# Changing a minibinder against a Myxococcota acetyltransferase

The target is a GNAT family acetyltransferase from Myxococcota, possibly one domain of the full protein.

Target sequence: MAALCYRVARVDDIPAMMSIRNNVRENALVHAVIGHEDYVQAMTVDGRAWVCERDGEVVGFACGRKTQGDVWALFVREAHEGRGIGSALMERVEGWMVEVGVDRIWLVTAAETRAERLYRHRGWIEAGVRAKTGEVEFVFPAPAGP

Starting binder sequence: SRRTLPRRFVDSAGRRWELVAEAPASLTERQARRFPAIFAGFFDRWTVEEGLSPDAAERKLRAIAARRGITVSIRELR

The two are predicted to dock like this:
């Protein structure tokens, strides 16, 4: 069976990354459009992204932003869920953000989703719920904060 | 009551190592166990791909771990 390959994302991957995000969002309520330039900013200026390939196809990606301290994106093509891809992508983002010295690593995610369960399983700590959206904020493990 | 988290690994050059992380009590076991694998990965890449000596890589690792209250040591196994 085809092996999974993980690598740092390149700008040429952006169309595939946008396709993966848009397919997930098309199965949920539509939100503001994230354009090509937003990906370029996030993955080349603010942070770094990784992709997972299977049979030469990008099937998932994640992006961490060292300037904001957040995990900006984690998406896996629905047909490829359940293969540990989300966990492996998060391992790369988490490791990189630790390596470059981001003190407070955080994210927000929709409640009651696979992503929320993944973050809890990976040891992320619930830090609050956003009142207006119901989104859950998580922080990556660290000594007691300020 | 700090948590001691040993990890043995083989680096990309075939050398065998033991890394021991000591995590603050404020982290649960699930939260703390993420760090030995993360740190082993840094050490492997820095020494094998980036050319740092083991001593220099350990110093860099100690500095990074200290930001999270984690004490780390590493030794080659024979």
């Amino acid at each position: 069976m085809a092996a999974l390959c993980y690598r740092v994302a390149r700008v040429d991957d952006i169309p595939a990354m946008m396709s993966i995000r848009n397919n997930v969002r098309e199965n949920a309520l539509v939100h503001a459009v994230i354009g090509h330039e937003d990906y370029v900013q996030a993955m080349t200026v603010d942070g770094r992204a990784w992709v997972c390939e299977r049979d030469g196809e990008v099937v998932g990606f994640a992006c961490g932003r060292k300037t904001q301290g957040d995990v900006w994106a984690l998406f896996v093509r629905e047909a490829h869920e359940g293969r540990g891809i989300g966990s492996a992508l998060m391992e790369r983002v988490e490791g990189w953000m630790v390596e470059v010295g981001v003190d407070r690593i955080w994210l927000v995610t929709a409640a009651e989703t696979r992503a929320e369960r993944l973050y809890r399983h990976r040891g992320w700590i619930e830090a609050g719920v956003r009142a207006k959206t119901g989104e859950v904020e998580f922080v990556f493990p660290a000594p007691a904060g300020p | 009551s700090r948590r001691t988290l040993p990890r043995r690994f083989v680096d990309s050059a075939g050398r065998r190592w033991e890394l021991v992380a000591e995590a603050p009590a404020s982290l649960t076991e699930r939260q703390a166990r993420r760090f030995p694998a993360i740190f082993a990965g840094f050490f492997d890449r820095w020494t094998v791909e980036e050319g740092l000596s083991p001593d220099a890589a350990e110093r860099k690792l100690r500095a990074i771990a200290a930001r999270r209250g984690i004490t780390v040591s590493i030794r080659e196994l024979r």

All structures and outcomes here are computed, with a predicted interface score standing in for any laboratory measurement.

Candidate 1 introduced R34L and F42L into the starting binder's first helix, and the modelled interface improved greatly. R34 had formed a salt bridge with target E94 and a hydrogen bond to the backbone of target R122, but had also brought two positive charges together. L34 gave up these polar interactions and packed against target R122, G123, F140 and P141, a surface that plausibly suits a neutral, hydrophobic side chain. The smaller L42 kept target G95 and E99 but lost V98. Neither mutation was tested alone, and both entered the template, the best design so far.

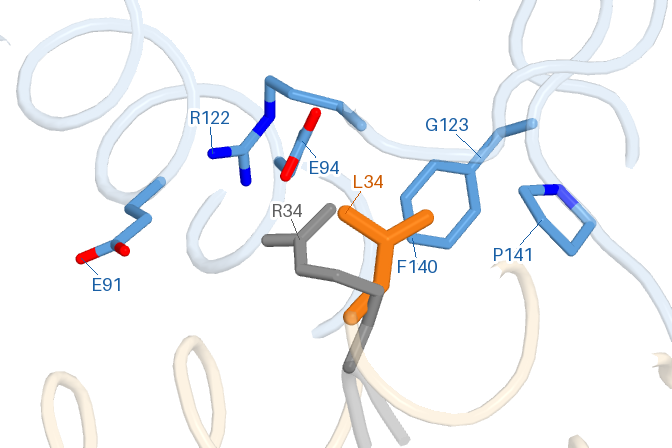
R34L near target E94, R122, G123, F140 and P141, with the old side chain in gray, the new one in orange and target residues in blue. In every panel, a dashed line is a polar contact in that particular model; the text follows the consensus of the predictions, so the two can differ.

Candidate 2 combined L34P and F39L in the first helix, and scored about level with the template. P34 still touched target R122 and F140 but no longer G123 or P141. F39 had only grazed target V98, and L39 made no consistent contact. Proline usually strains a helix, so the tolerance is surprising, although a new hydrogen bond from binder R33 to the backbone of target H121 may have compensated. The template stayed unchanged.

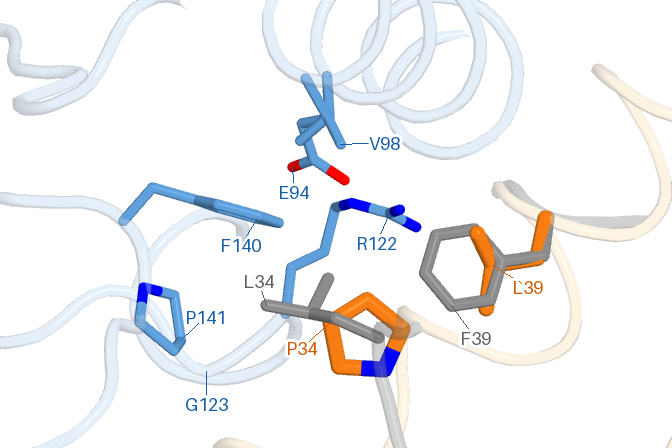
L34P and F39L, shown with target V98, R122, G123, F140 and P141.

Candidate 3, with F35Y in the first helix and I64V in the second, outperformed the template in silico. F35 had rested against target F140 and P141. Tyrosine preserved the ring contact with F140 and added a hydrogen bond to the P141 backbone, which its hydroxyl makes possible. V64 touched target V98 and E99 just as isoleucine had. The added bond is a plausible source of the gain, though it was not isolated. Both mutations were carried forward.

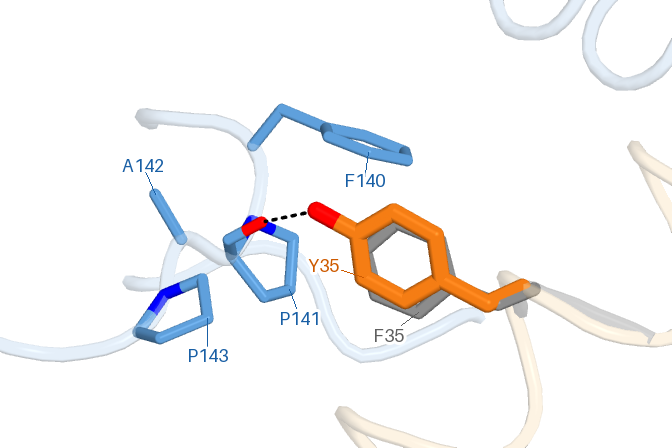
F35Y beside target F140, P141, A142 and P143.

Candidate 4 paired L34N with I38L, and the modelled interface deteriorated sharply. N34 made a hydrogen bond to the backbone of target R122 but lost all the leucine's packing. One helical turn away, I38 had spanned target E91, E94, G95, V98 and F140, and L38 kept all but E91. Placing a polar amide against a partly nonpolar patch may have cost more than the new bond returned. The template was retained.

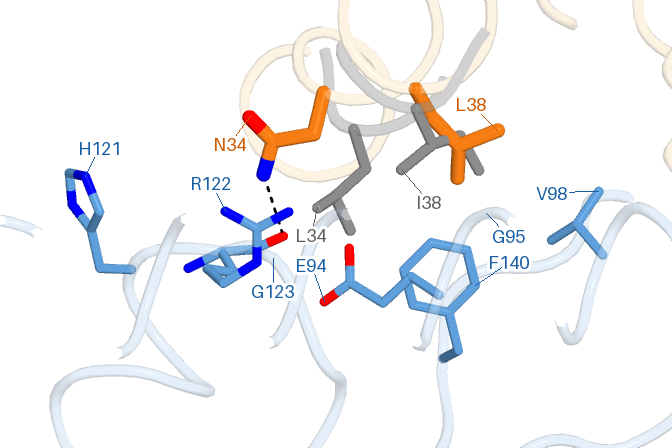
I38L and L34N among target E94, G95, V98, R122, G123 and F140.

Candidate 5 carried I38S and R68L, and was far inferior by the score. No reliable binding arrangement was predicted, so only the old contacts can guide interpretation. Serine is probably too small and polar to cover the surface under I38. In the second helix, R68 had lain against target V98 and formed hydrogen bonds to the backbone of V102 and D103, which a leucine side chain cannot do. Neither mutation was kept.

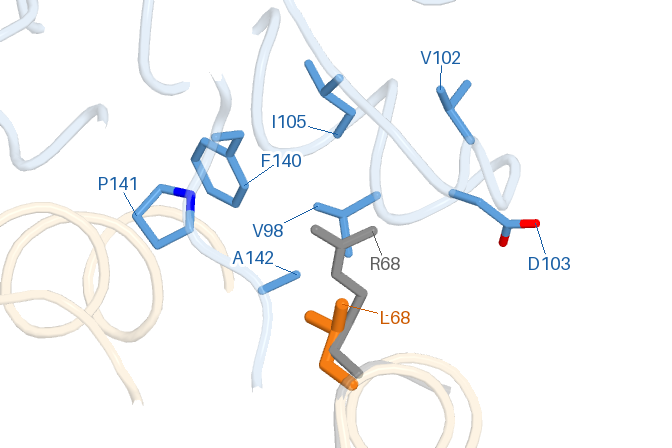
R68L near target V98, V102 and D103, with the variant overlaid on the template's pose.

Candidate 6 made the mutations R7L and K60L, a pair expected to hurt binding severely. The model could not place this binder with confidence. R7, in the first strand, had only brushed target E91, whereas K60, in the second helix, had formed a salt bridge with target E99. Removing that bridge may have mattered, but candidate 2 lost it without penalty, so the contacts do not fully explain the result. The template stood.

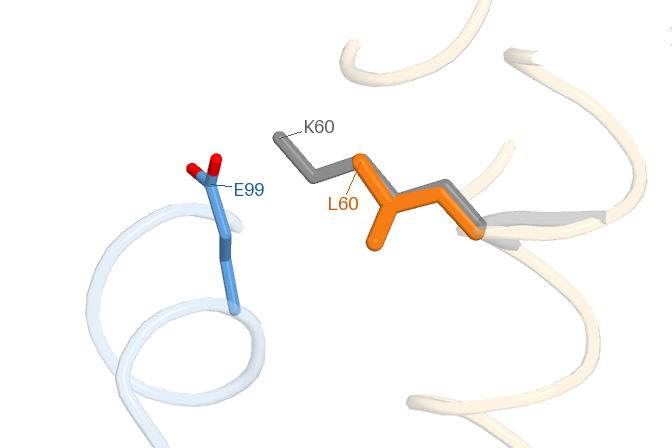
K60L and target E99, with the variant superimposed on the template's pose.

Candidate 7 brought together L27R, in the loop before the first helix, and Q31F, within that helix. It underperformed badly in silico. L27 had lain along target P141, A142 and P143, while arginine touched only P143 and A144. F31 kept target P141 and reached A142 and P143, but lost the glutamine's contact with I125. A charged side chain may be a poor partner for this proline and alanine stretch, or the ring may have been too bulky. Both were discarded.

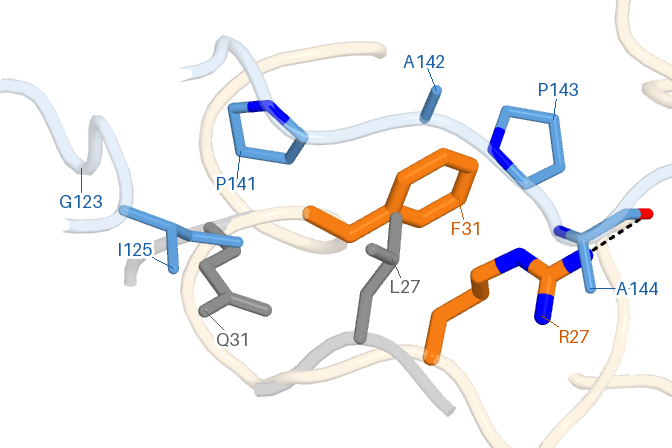
L27R and Q31F alongside target I125 and the stretch from P141 to A144.

Candidate 8 tested P24K with I38M, and the modelled interface became much poorer. P24, in the second strand, had packed against target P143, whereas lysine touched A144 instead. M38 retained most of the isoleucine's partners but, like L38 earlier, missed target E91. Both mutations exchanged a compact, constrained residue for a flexible one, which may have loosened the fit. The template did not change.

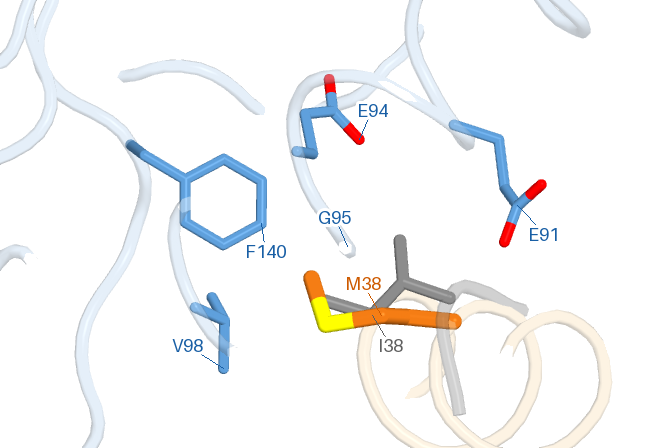
I38M facing target E91, E94, G95, V98 and F140.

Candidate 9 altered neighbours in the second helix with R67L and R68K, and fell far below the template by the score. Its position on the target was uncertain. R67 had made a salt bridge with target D103 and a hydrogen bond to the G101 backbone, both unavailable to a leucine side chain. K68 preserved the positive charge, but lysine lacks the broad guanidinium group that lets arginine bridge several backbone oxygens. Either loss could have weakened the modelled hold on this target loop, and the pair was dropped.

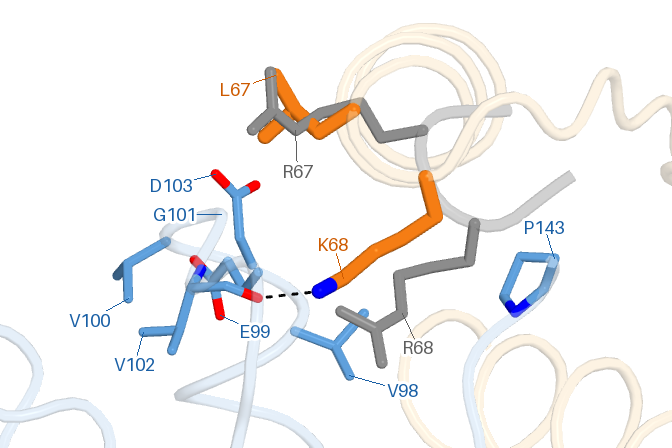
R68K and R67L next to target V98, G101, V102 and D103.

Candidate 10 contained Q31S and F39M, which together were predicted to hurt binding greatly. The binder shifted on the target. S31 formed a hydrogen bond to the backbone of target A142 in place of the glutamine's packing against I125 and P141, while M39 remained marginal to target V98. Binder P24 also lost target P143, and binder L27 lost P141. Shortening residue 31 may have removed support for the original arrangement. The template was kept.

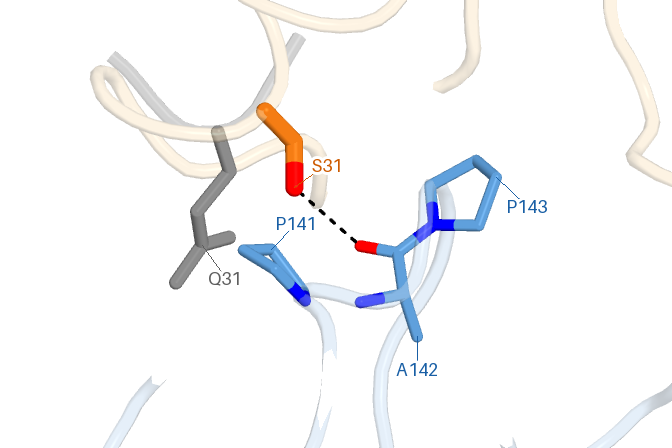
Q31S near target P141, A142 and P143, with the old binder overlaid on the new pose.

Candidate 11 placed two threonines in the first helix, R30T and L42T. It heavily underperformed in silico and yielded no dependable model of the complex. R30 had formed hydrogen bonds with both the side chain and backbone of target H121, and had touched G123. Threonine probably cannot reach as far, and at position 42 it offers less nonpolar surface to target G95 and E99. It also favors helices less than either original residue. Neither mutation advanced.

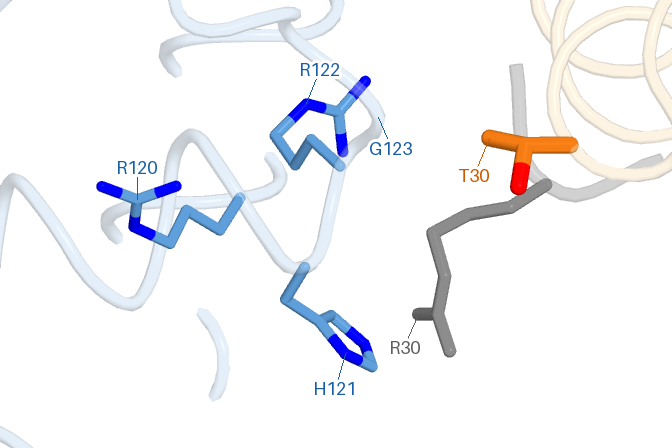
R30T opposite target R120, H121, R122 and G123.

Candidate 12 introduced Y35K and R68E, and its score was far inferior. The prediction did not settle on a trustworthy arrangement. Lysine removed the aromatic ring that had rested on target F140. Glutamate reversed the charge at position 68, where arginine had donated hydrogen bonds to the backbone of target V102 and D103. A carboxylate would be expected to repel those carbonyl oxygens and the acidic D103 side chain. The template remained in place.

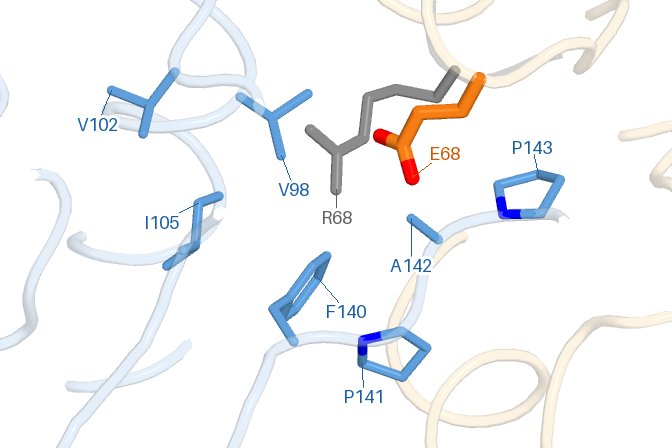
R68E near target V98, V102, F140 and P141, with the variant laid over the template's pose.

Candidate 13 joined R30Y to L42I, and the modelled interface deteriorated drastically, leaving the binder's placement in doubt. Tyrosine is long but rigid, and may not reproduce the arginine's hydrogen bonds to target H121. Isoleucine is as hydrophobic as leucine, but branches closer to the backbone, which could alter the fit against target G95 and E99. The two effects could not be separated, and both mutations were set aside.

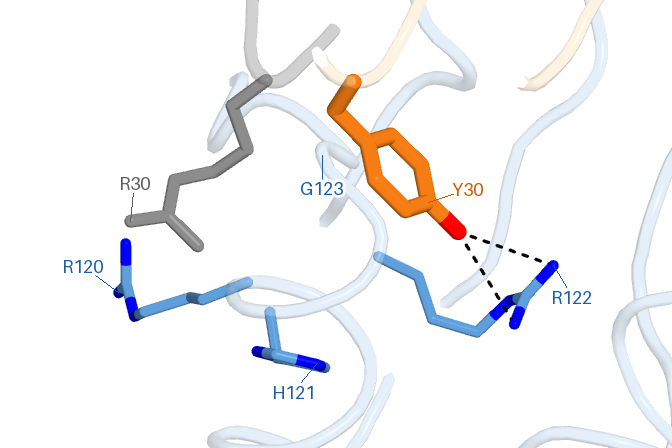
R30Y beside target R120, H121, R122 and G123.

Candidate 14 made P36A and E50Q in the first helix, and proved superior by the score. Neither position touched the target consistently before or after, so direct contacts do not explain the gain. Alanine may have regularized the helix, and glutamine removed a negative charge that some earlier models had placed near target E99. Elsewhere, binder Q31 traded target I125 for packing and a backbone hydrogen bond at G123, while binder R30 lost its bond to the H121 backbone and packed against target R122. This candidate became the template.

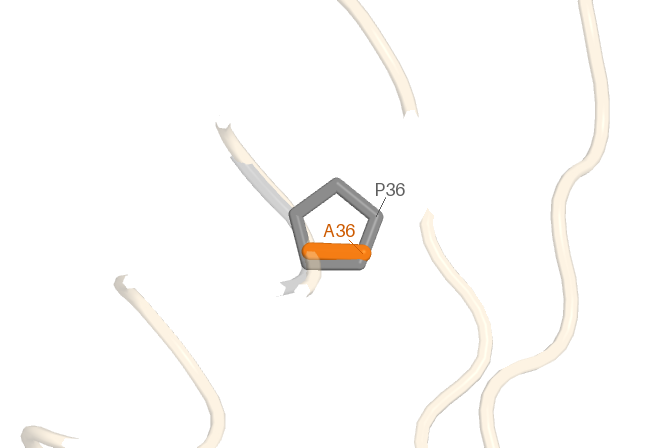
P36A, with no target residue close enough to be drawn.

Candidate 15, bearing F39W and R68H, underperformed the new template by a wide margin in silico. W39 packed against target V98, which phenylalanine had scarcely reached. H68 touched target V98 and P143 but lost the arginine's hydrogen bond to the V102 backbone. Binder I38 also lost target E91 and G95. The larger ring may have displaced its neighbour, or histidine may have been too short to hold the target loop. Neither mutation was adopted.

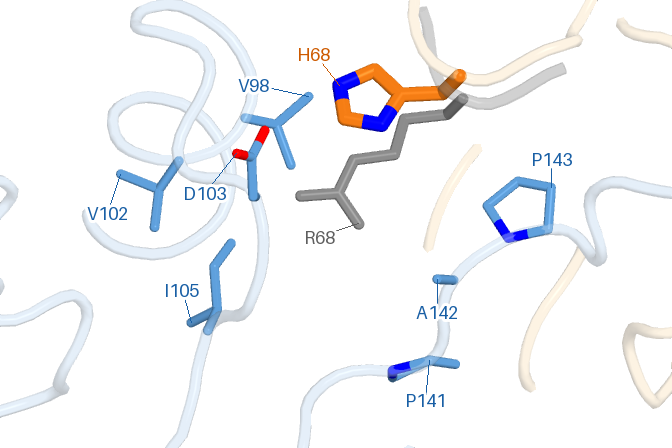
R68H with target V98, V102, D103 and P143.

Candidate 16 coupled A37D with L42I, and was inferior by the score. Residue 37 barely reached target E91 in either form, although aspartate put a negative charge near that acidic side chain. I42 kept target G95 but lost E99, and the salt bridge from binder K60 to E99 disappeared too. Charge repulsion, a poorer fit at position 42, or both could account for the decline. The template was unchanged.

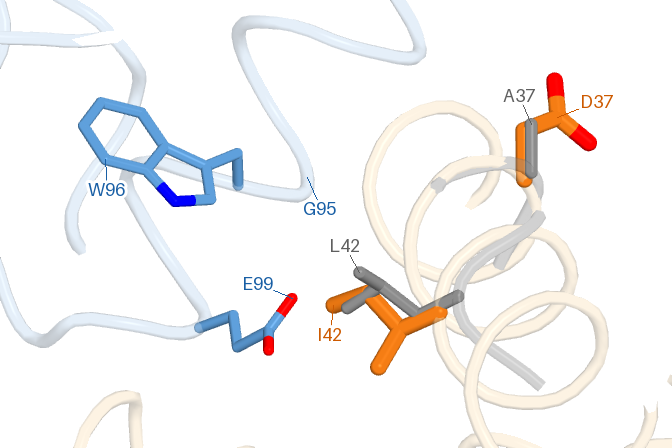
L42I and A37D, shown with target G95, W96 and E99.

Candidate 17 combined L34V and I38N, mutations expected to hurt binding considerably. No convincing bound arrangement emerged. Valine shortened the side chain that had reached target R122, F140 and P141, while asparagine put a polar group where I38 had covered target V98, F140 and their surroundings. Changing adjacent turns of the helix together probably disrupted the hydrophobic center of the interface. The pair was rejected.

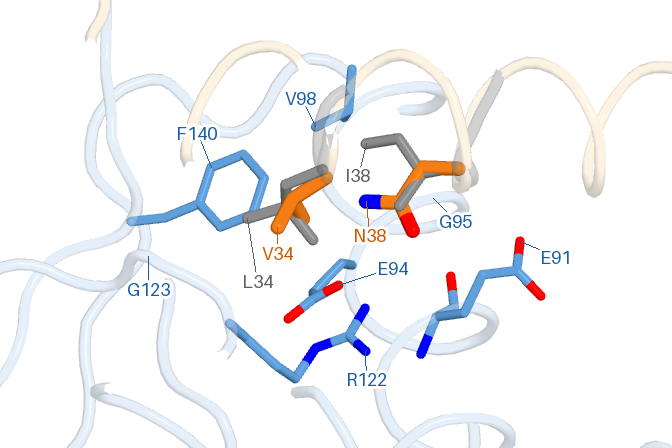
I38N and L34V near target E94, V98, R122 and F140, with the variant superimposed on the template's pose.

Candidate 18 paired the loop mutation S26T with L42I, and the modelled interface worsened substantially. S26 had formed a hydrogen bond to the backbone of target A144, whereas T26 only skimmed P143 and A144. I42 retained both target G95 and E99 this time, but binder R45 switched its salt bridge from target E91 to E99. The drop exceeded that of candidate 16, which shared L42I, hinting that threonine's extra methyl group was poorly accommodated. The template was retained.

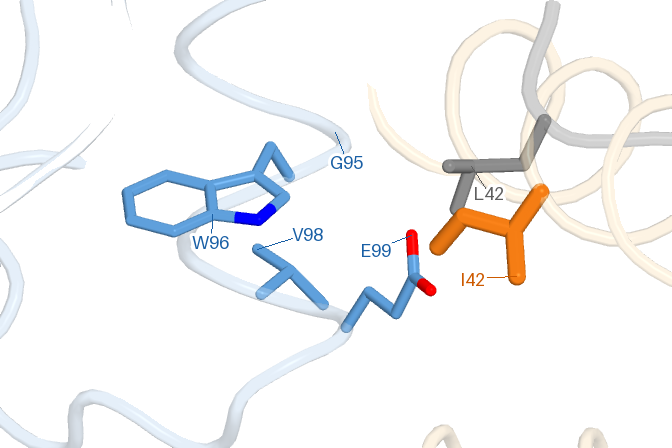
L42I against target G95, W96, V98 and E99.

The best design overall was candidate 14, which carried R34L, F35Y, P36A, F42L, E50Q and I64V. It far outperformed the starting binder in silico, with a confidently predicted interface.

Final binder sequence: SRRTLPRRFVDSAGRRWELVAEAPASLTERQARLYAAIFAGLFDRWTVEQGLSPDAAERKLRAVAARRGITVSIRELR

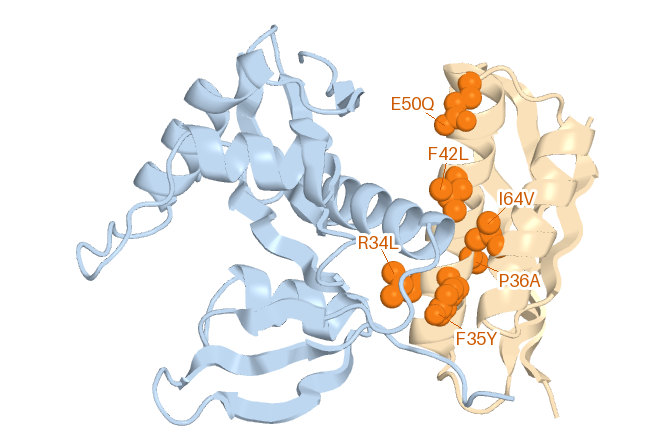
The final complex, with the target in pale blue, the binder in pale orange and side chains that differ from the start as orange spheres.

The predictions favor a binder with a hydrophobic center: L34 against target R122, F140 and P141, I38 across target E91, E94, G95, V98 and F140, and L42 over target G95 and E99. Position 35 appears to suit tyrosine, which both packs on target F140 and bonds to the P141 backbone. Because mutations came in pairs, each of these preferences is an inference.

Around that center, the models favor long hydrogen-bond donors: R67 and R68 toward the target backbone from V98 to V102, and R30 and Q31 near target R122 and G123. Binder W46 and K60 meet target E99, and binder R45 pairs with target E91. The compact P24, small polar S26 and hydrophobic L27 follow the target from P141 to A144.

The predictions argue against polar side chains at binder positions 34, 38 and 42, and against added negative charge near the target's acidic residues. Every candidate that replaced R30, Q31, I38 or R68 scored far lower, even with chemically similar substitutes, and every candidate with L42I lost ground. Shape therefore seems to matter alongside chemistry, and positions without direct contacts, such as 36 and 50, may still influence the modelled fit.